# Mutating a minibinder against a RelE/ParE family toxin

The target is a type II toxin-antitoxin system RelE/ParE family toxin from Candidatus Thioglobus.

Target sequence: MHFVFTNKANKQYSKLDSQTQIRIKDKLLLLKQDESLLKKNLKSVVNLLPATHRIRVGSYRLLLSEDNNGFIILKVAHRSQVYQ

Starting binder: SEAFKAYKKGFRKLAREFRKGEPVDPDDVEDKILLFIMVFEEGVPGAKIYIRKARRLLKKLLQ

Predicted complex (target, then binder):
Amino acid sequence: MHFVFTNKANKQYSKLDSQTQIRIKDKLLLLKQDESLLKKNLKSVVNLLPATHRIRVGSYRLLLSEDNNGFIILKVAHRSQVYQ
Amino acid sequence: SEAFKAYKKGFRKLAREFRKGEPVDPDDVEDKILLFIMVFEEGVPGAKIYIRKARRLLKKLLQ
């Protein structure tokens, strides 16, 4: 099971500070290795295709699409966008 | 679009539950707003109206 970033998600990720990048990578590594944590942290989203799930990492949200072998990370966003 | 219509329906359900005095999780409303912004962006006609309404509901829940 794997997590793969799209080009767009990679651009969003690369603009984050290094500590946030490490937190996201560490969480994804933990979820990759522990199926019960993965199920606990994945939330299904409805009617947002191609997105199927979202994951929270601190104040960030990852939007994901499930495929045969894992998840594709479509977008990365900070929750502060809600409070404009 | 079918996705946009379905998203509006889900939000209207949460707003209705709040008016009835049922418990509504503010984190769920926050997530719906963020996911909508990530997918539909401000350029979609009518999106700004629903984002504004959803933000008002969230403010009430956090009071």

All structures and binding outcomes here are computed predictions, and none has been measured.

## Design 1

What does p.Gly10Gln, in the binder's first helix, do?

Prediction: The design ranks higher than the starting binder and becomes the reference, the best so far, on which further mutations are made. Gly10 has no stable target contact, whereas glutamine just reaches the target's Val46 and Asn47. Binder Leu34 also gains packing against target His78. Glutamine favors a helix more than glycine does, which may contribute.

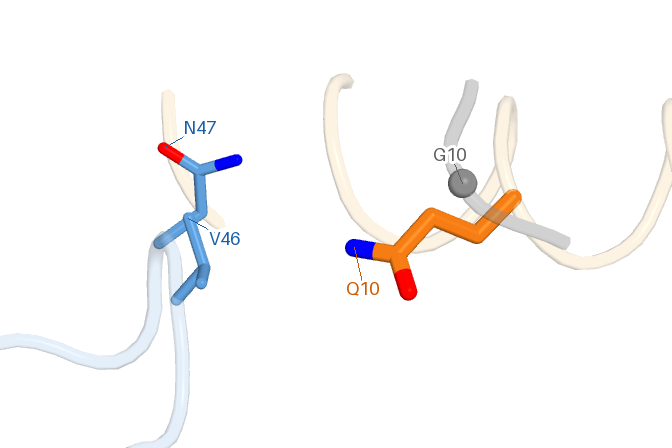
The p.Gly10Gln site, with the old residue in gray, the new side chain in orange, and target Val46 and Asn47 in blue. These views use one predicted model apiece and draw its polar contacts as dashes; the text follows the consensus of the predictions, so the two can differ.

## Design 2

How does p.Leu62Lys, in helix 3, compare with the reference?

Prediction: It scores below the reference and is dropped. Leucine only grazes target Tyr83. Lysine hydrogen-bonds to that tyrosine but brings a positive charge near target Arg79, and the repulsion may outweigh the new bond.

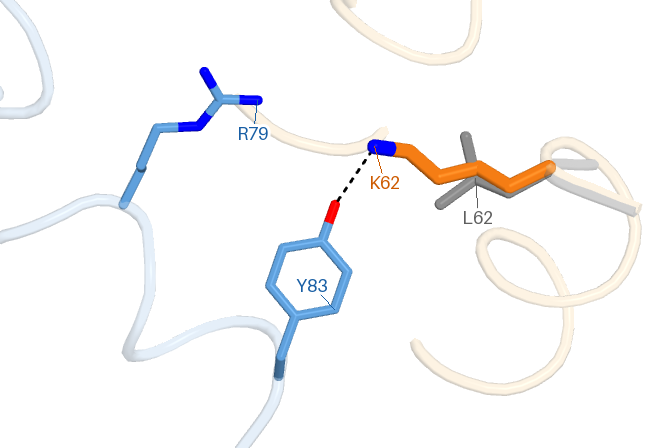
The p.Leu62Lys site with target Arg79 and Tyr83.

## Design 3

What follows from p.Ala6Arg + p.Pro26Glu, in helices 1 and 2?

Prediction: The pair is predicted to be harmful and is not kept. Arginine rests against target Asn47 as alanine does, and neither residue at binder position 26 has a lasting target contact. Packing is gained on target Val82, Tyr83 and Gln84, while binder Met38 loses target Val76. These contacts do not clearly explain the decline.

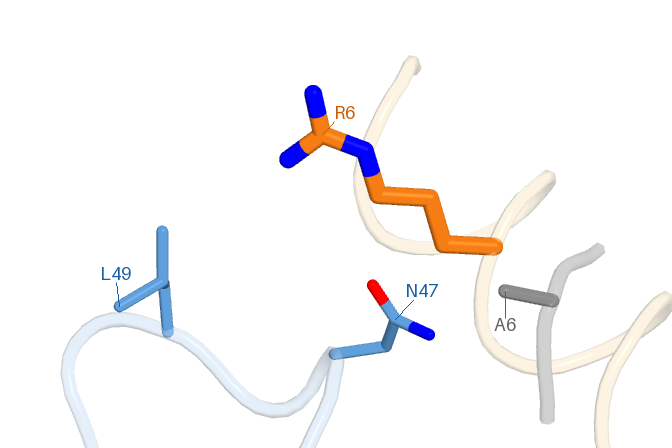
The p.Ala6Arg site with target Asn47 and Leu49.

## Design 4

Where does p.Ala6Arg + p.Arg16Lys, both in helix 1, rank?

Prediction: It ranks lower, so design 1 remains the reference. Binder Arg6 adds a hydrogen bond to its packing on target Asn47, and position 16 stays out of steady contact. The contacts offer no reason for the result: an extra hydrogen bond need not improve a design.

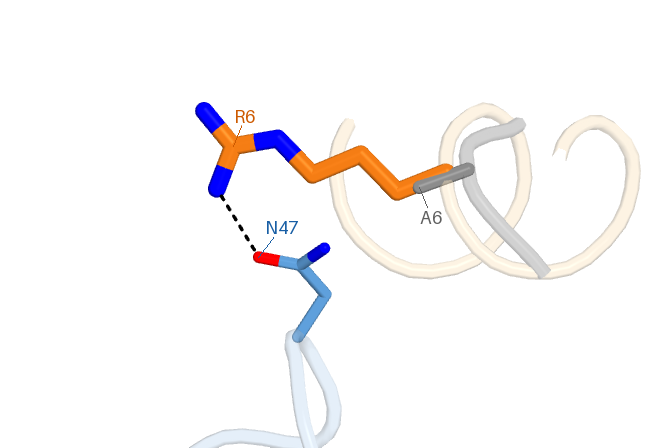
The p.Ala6Arg site with target Asn47.

## Design 5

What is the effect of p.Asp28Glu + p.Asp31Phe in helix 2?

Prediction: The pair is predicted to be strongly deleterious and is discarded. In the reference, binder Asp31 forms salt bridges with target Arg54, Arg56 and Arg61, while Asp28 only brushes target Lys43. The mutant cannot be placed reliably. Swapping an acid for a bulky nonpolar ring amid arginines is a likely cause, although that mutation is not tested alone.

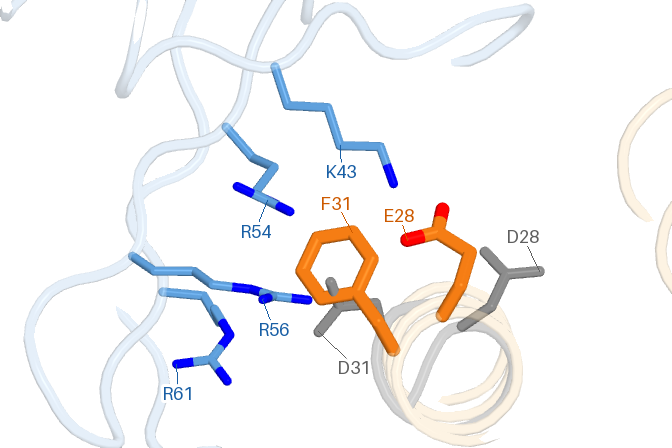
The p.Asp28Glu + p.Asp31Phe variant laid onto the reference pose, with target Lys43, Arg54, Arg56 and Arg61.

## Design 6

How does the binder fare with p.Ala6Arg + p.Ile37Ala, in helices 1 and 2?

Prediction: It scores far above the reference and replaces it. The binder shifts, and its position 6 packs against target Leu48 instead of Asn47. Ile37 lightly touches target Gln81 and Val82, whereas Ala37 grazes target Lys75. Binder Tyr7 moves from target Leu48 to Val46, and binder Asp27 and Glu30 gain salt bridges to target Arg56, though Glu30 gives up its bonds to target Arg79 and Tyr83.

Since Arg6 also appears in designs 3 and 4, it seems insufficient by itself. The smaller residue at 37 may permit the new fit, but the gain belongs to the pair.

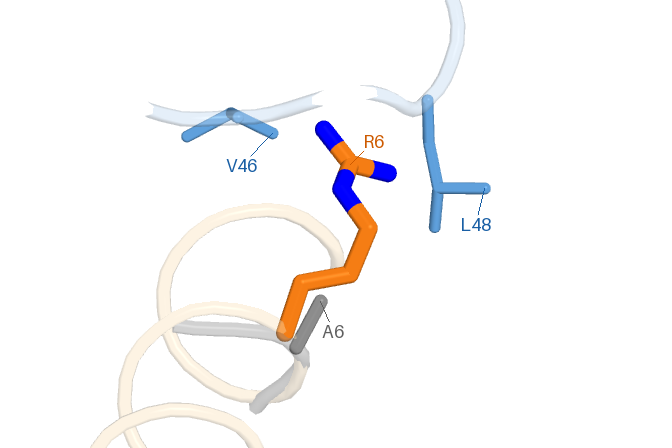
The p.Ala6Arg site with target Val46 and Leu48, the old binder laid onto the new pose.

## Design 7

What does p.Ser1Gln do at the binder's N-terminus?

Prediction: This design ranks far worse, and Ser1 stays. Neither side chain makes a persistent target contact. Binder Met38 loses its packing on target Lys75, but the contacts leave so large a drop unexplained.

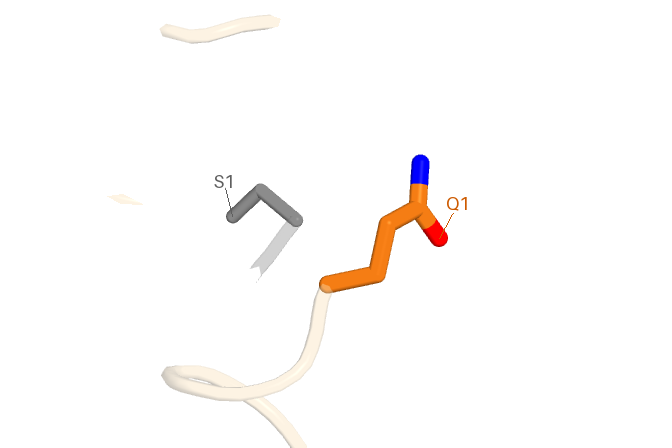
The p.Ser1Gln site, with no target residue near enough to draw.

## Design 8

What happens with p.Arg6Met + p.Ala37Trp, in helices 1 and 2?

Prediction: The pair is predicted to be beneficial, making this the new reference. Met6 keeps the contact with target Leu48 and adds Val46, a nonpolar patch that plausibly suits a flexible, uncharged side chain. Where alanine grazes target Lys75, Trp37 lies against target Gln81 and hydrogen-bonds to its backbone. Binder Glu30 regains target Tyr83 but loses its salt bridge to Arg61, and binder Leu35 loses target Val46. Either mutation, or both, could drive the gain.

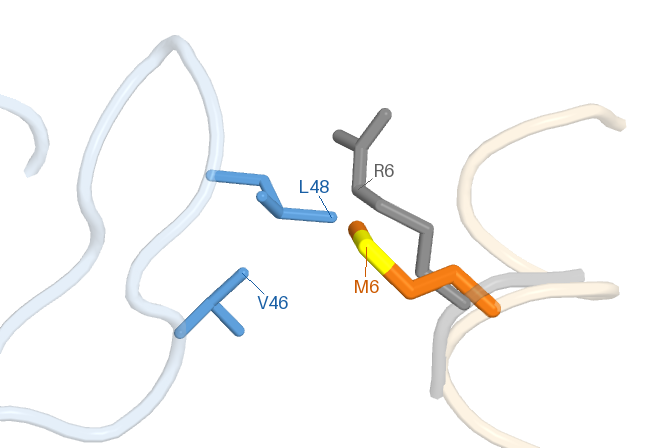
The p.Arg6Met site with target Val46 and Leu48.

## Design 9

How does p.Asp27His + p.Leu58Tyr, in helices 2 and 3, compare?

Prediction: It scores far below the reference and is set aside. Binder Asp27 has a salt bridge to target Arg56 and a backbone hydrogen bond with Lys43, while binder Leu58 sits against target Tyr83. The mutant's placement is uncertain. Lost negative charge, added bulk, or both may be responsible.

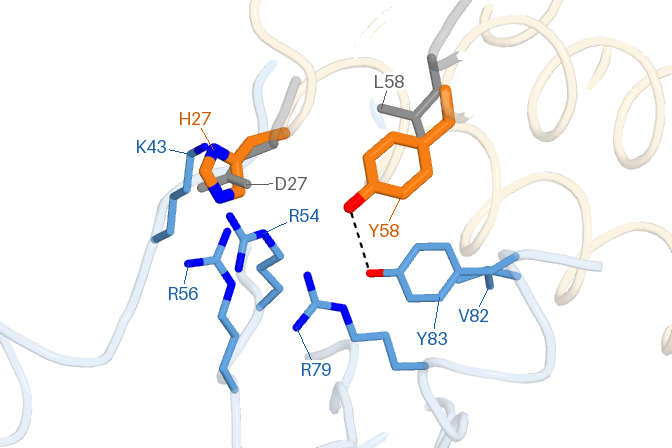
The p.Asp27His + p.Leu58Tyr sites, with target residues including Lys43, Arg56 and Tyr83.

## Design 10

What comes of p.Pro23Phe + p.Trp37Ile, in a loop and helix 2?

Prediction: The design ranks much lower and is not kept. Binder position 23 has no steady target contact either way. Isoleucine lacks tryptophan's ring NH for bonding to target Gln81 and leans on Val82 instead. The binder shifts, gaining salt bridges to target Arg56 and Arg79 while its Met6 and Tyr7 lose their nonpolar contacts. That loss may matter, as may removing a loop-stiffening proline.

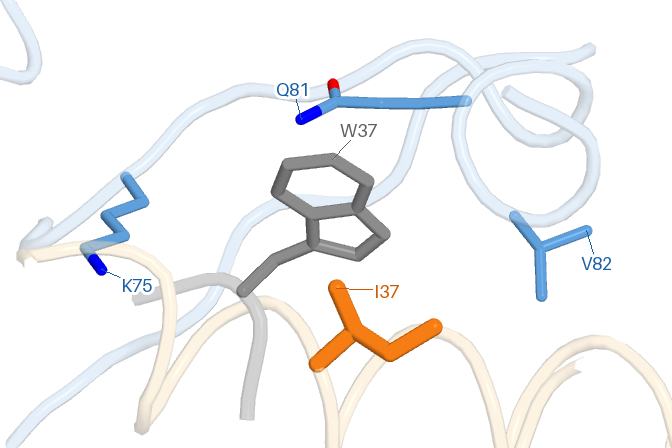
The p.Trp37Ile site with target Lys75, Gln81 and Val82.

## Design 11

What is the effect of p.Leu35Trp + p.Leu58Thr, in helices 2 and 3?

Prediction: The pair is predicted to be very harmful, so both leucines stay. In the reference, Leu35 meets target Val45 and Leu58 meets target Tyr83. No dependable pose emerges for the mutant. Tryptophan may be too large for its site, while threonine offers less nonpolar surface and suits helices less well.

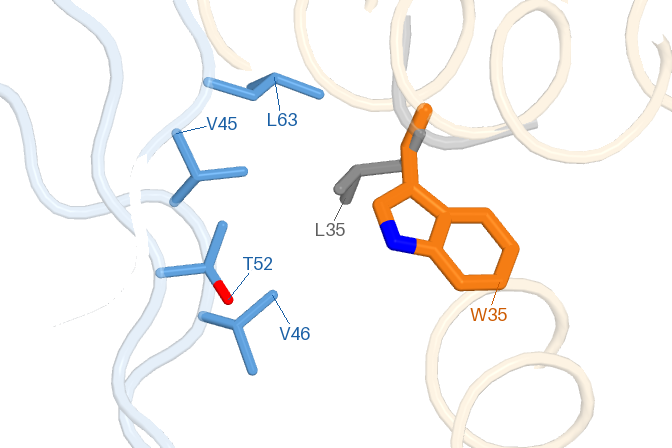
The p.Leu35Trp variant laid onto the reference pose, with target Val45, Val46, Thr52 and Leu63.

## Design 12

Where does p.Trp37Leu + p.Glu41Arg, both in helix 2, rank?

Prediction: It ranks far worse and is dropped. Binder Glu41 forms a salt bridge with target Lys75, hydrogen bonds with Gln12 and Gln81, and a backbone hydrogen bond with Lys8. The mutant's contacts cannot be assigned confidently. Arginine would probably repel those lysines, and leucine cannot reproduce Trp37's bond to target Gln81.

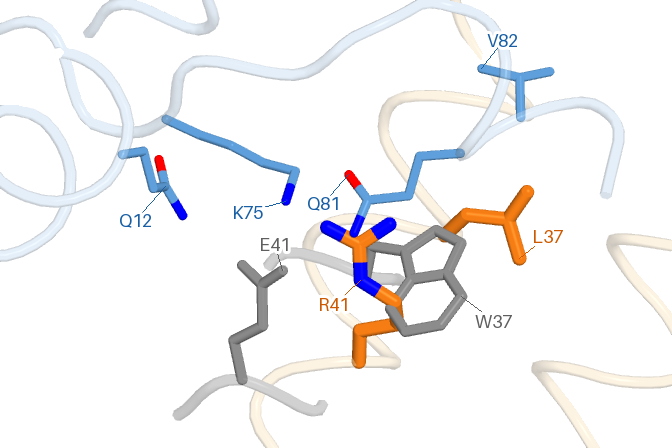
The p.Trp37Leu + p.Glu41Arg variant laid onto the reference pose, with target Gln12, Lys75, Gln81 and Val82.

## Design 13

How does the binder respond to p.Gln10Glu + p.Asp27Glu, in helices 1 and 2?

Prediction: It scores below design 8, which remains the reference. Binder position 10 trades a light touch on target Val45 and Val46 for one on Asn47. Glu27 keeps the salt bridge to target Arg56 and adds Arg54, but loses the backbone bond with Lys43. Binder Met6 loses target Val46, and binder Glu30 loses its bridge to target Arg56 and its packing on Tyr83. The longer acid may unsettle its neighbors, though Glu10 could also contribute.

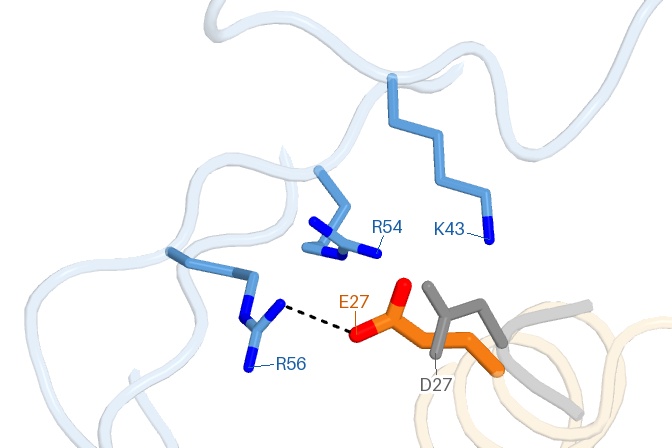
The p.Asp27Glu site with target Lys43, Arg54 and Arg56.

## Design 14

What follows from p.Glu41Lys + p.Leu62Met, in helices 2 and 3?

Prediction: These mutations are predicted to be highly deleterious together and are discarded. The mutant has no trustworthy placement. Binder Leu62 only skims target Tyr83, so reversing Glu41's charge beside target Lys75 is the likelier cause. This agrees with design 12, though neither design isolates the reversal.

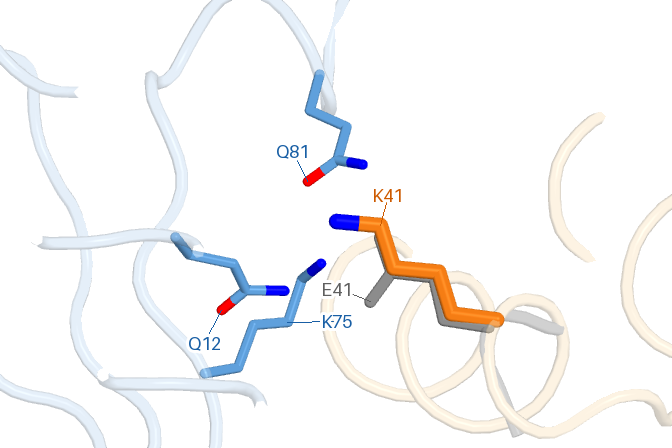
The p.Glu41Lys variant laid onto the reference pose, with target Gln12, Lys75 and Gln81.

## Design 15

How does p.Tyr7Trp + p.Leu34Ile, in helices 1 and 2, fare?

Prediction: The design ranks far lower, leaving the reference unchanged. Binder Tyr7 rests on target Val46, and binder Leu34 nestles among target Arg61, Leu63 and Val82. The mutant's pose is unresolved. Both mutations preserve chemical class, so shape may be the problem: tryptophan is larger, and isoleucine branches closer to the backbone.

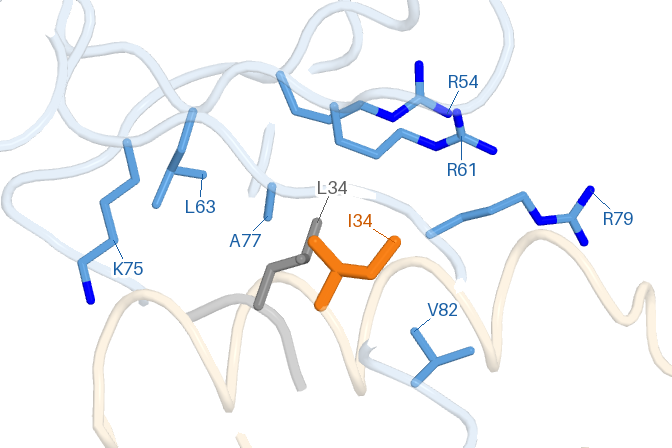
The p.Leu34Ile site, with target residues including Arg61, Leu63 and Val82.

## Design 16

What happens with p.Glu30Gly + p.Leu58Phe, in helices 2 and 3?

Prediction: The result scores far below the reference and is not kept. Glu30 bridges to target Arg56, hydrogen-bonds to Tyr83 and packs against Val82 and Tyr83, whereas glycine scarcely reaches Val82. Binder Phe58 keeps target Tyr83 and adds Val82, but binder Glu41 and Arg55 lose hydrogen bonds to target Gln81 and Val82, respectively. Glycine may also loosen the helix, and the ring may displace nearby contacts.

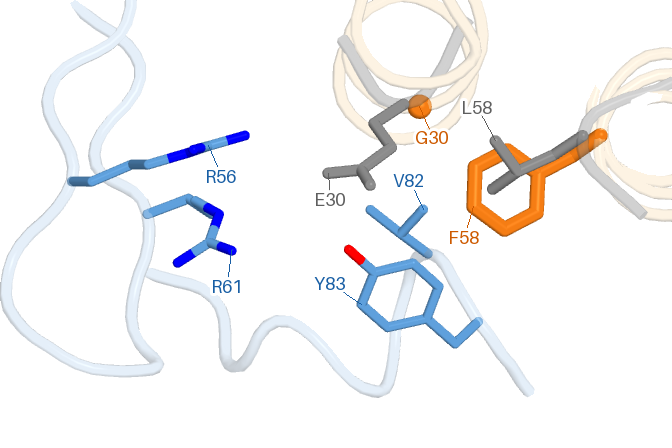
The p.Glu30Gly + p.Leu58Phe sites with target Arg56, Arg61, Val82 and Tyr83.

## Design 17

What does p.Leu58Trp, in helix 3, do alone?

Prediction: It is predicted to be strongly harmful, and leucine is retained. Tryptophan still contacts target Tyr83, but binder Met6, Glu30 and Asp31 lose packing on target Val46, Tyr83 and Arg54, respectively. New contacts with target Pro50 and Arg61 apparently do not compensate. The large ring seems to disturb the fit well beyond its own site.

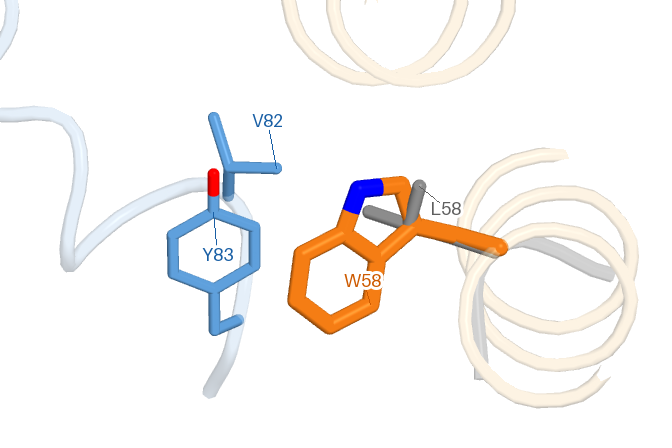
The p.Leu58Trp site with target Val82 and Tyr83.

## Design 18

How does p.Glu41Ala + p.Arg55His, in helices 2 and 3, compare?

Prediction: It ranks much worse and is dropped. Binder Arg55 hydrogen-bonds to the backbone of target Gln81, Val82 and Gln84, a span histidine probably cannot cover. Alanine removes the acid that pairs with target Lys75. The mutant cannot be positioned with confidence, and either loss could explain the result.

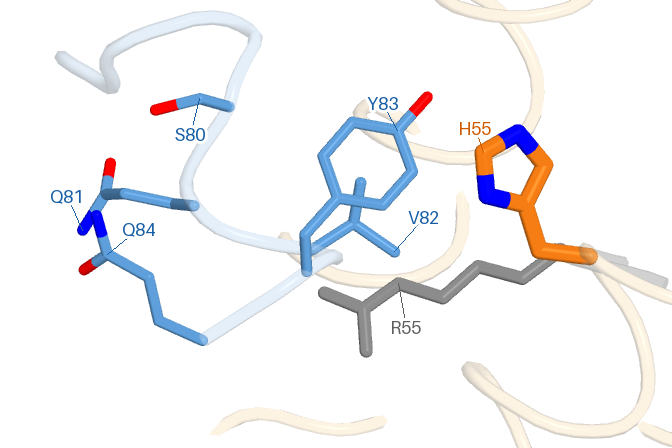
The p.Arg55His site with target Ser80 through Gln84.

## What this target wants from a binder

Design 8 is the best overall, carrying p.Ala6Met + p.Gly10Gln + p.Ile37Trp relative to the start. It ranks far better than the starting binder, and its interface is predicted with confidence.

Final binder: SEAFKMYKKQFRKLAREFRKGEPVDPDDVEDKILLFWMVFEEGVPGAKIYIRKARRLLKKLLQ

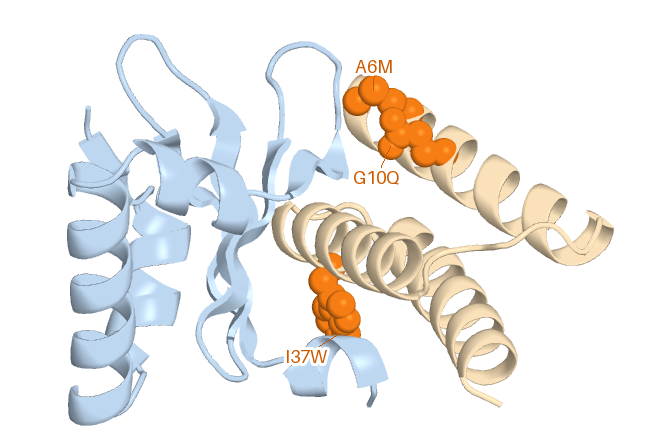
The final complex, with the target in pale blue, the binder in pale orange, and side chains that differ from the start as orange spheres.

The predictions favor a helix 2 that presents acids to the target's basic residues. Binder Asp27 and Glu30 pair with target Arg56, binder Asp28 with target Lys43, binder Asp31 with target Lys43 and Arg54, and binder Glu41 with target Lys75. Between these acids, nonpolar Ile33, Leu34, Leu35 and Met38 cover the target's Val45, Leu63, Leu74 and Val82.

On helix 1, the favored design sets Met6 and Tyr7 against the target's nonpolar Val46 and Leu48 patch, with glutamine rather than glycine at position 10. At the target's C-terminal end, binder Trp37 and Arg55 donate hydrogen bonds to the backbone, and the medium-sized Leu58 packs against target Tyr83.

Single mutations argue against tryptophan at binder position 58, lysine at 62 and, for unclear reasons, glutamine at 1. Paired mutations suggest, less directly, avoiding loss or reversal of the interface acids, shortening Arg55, or reshaping Tyr7, Leu34 and Leu35. Overall, the predictions favor matched charges and side chains sized to preserve their neighbors' contacts.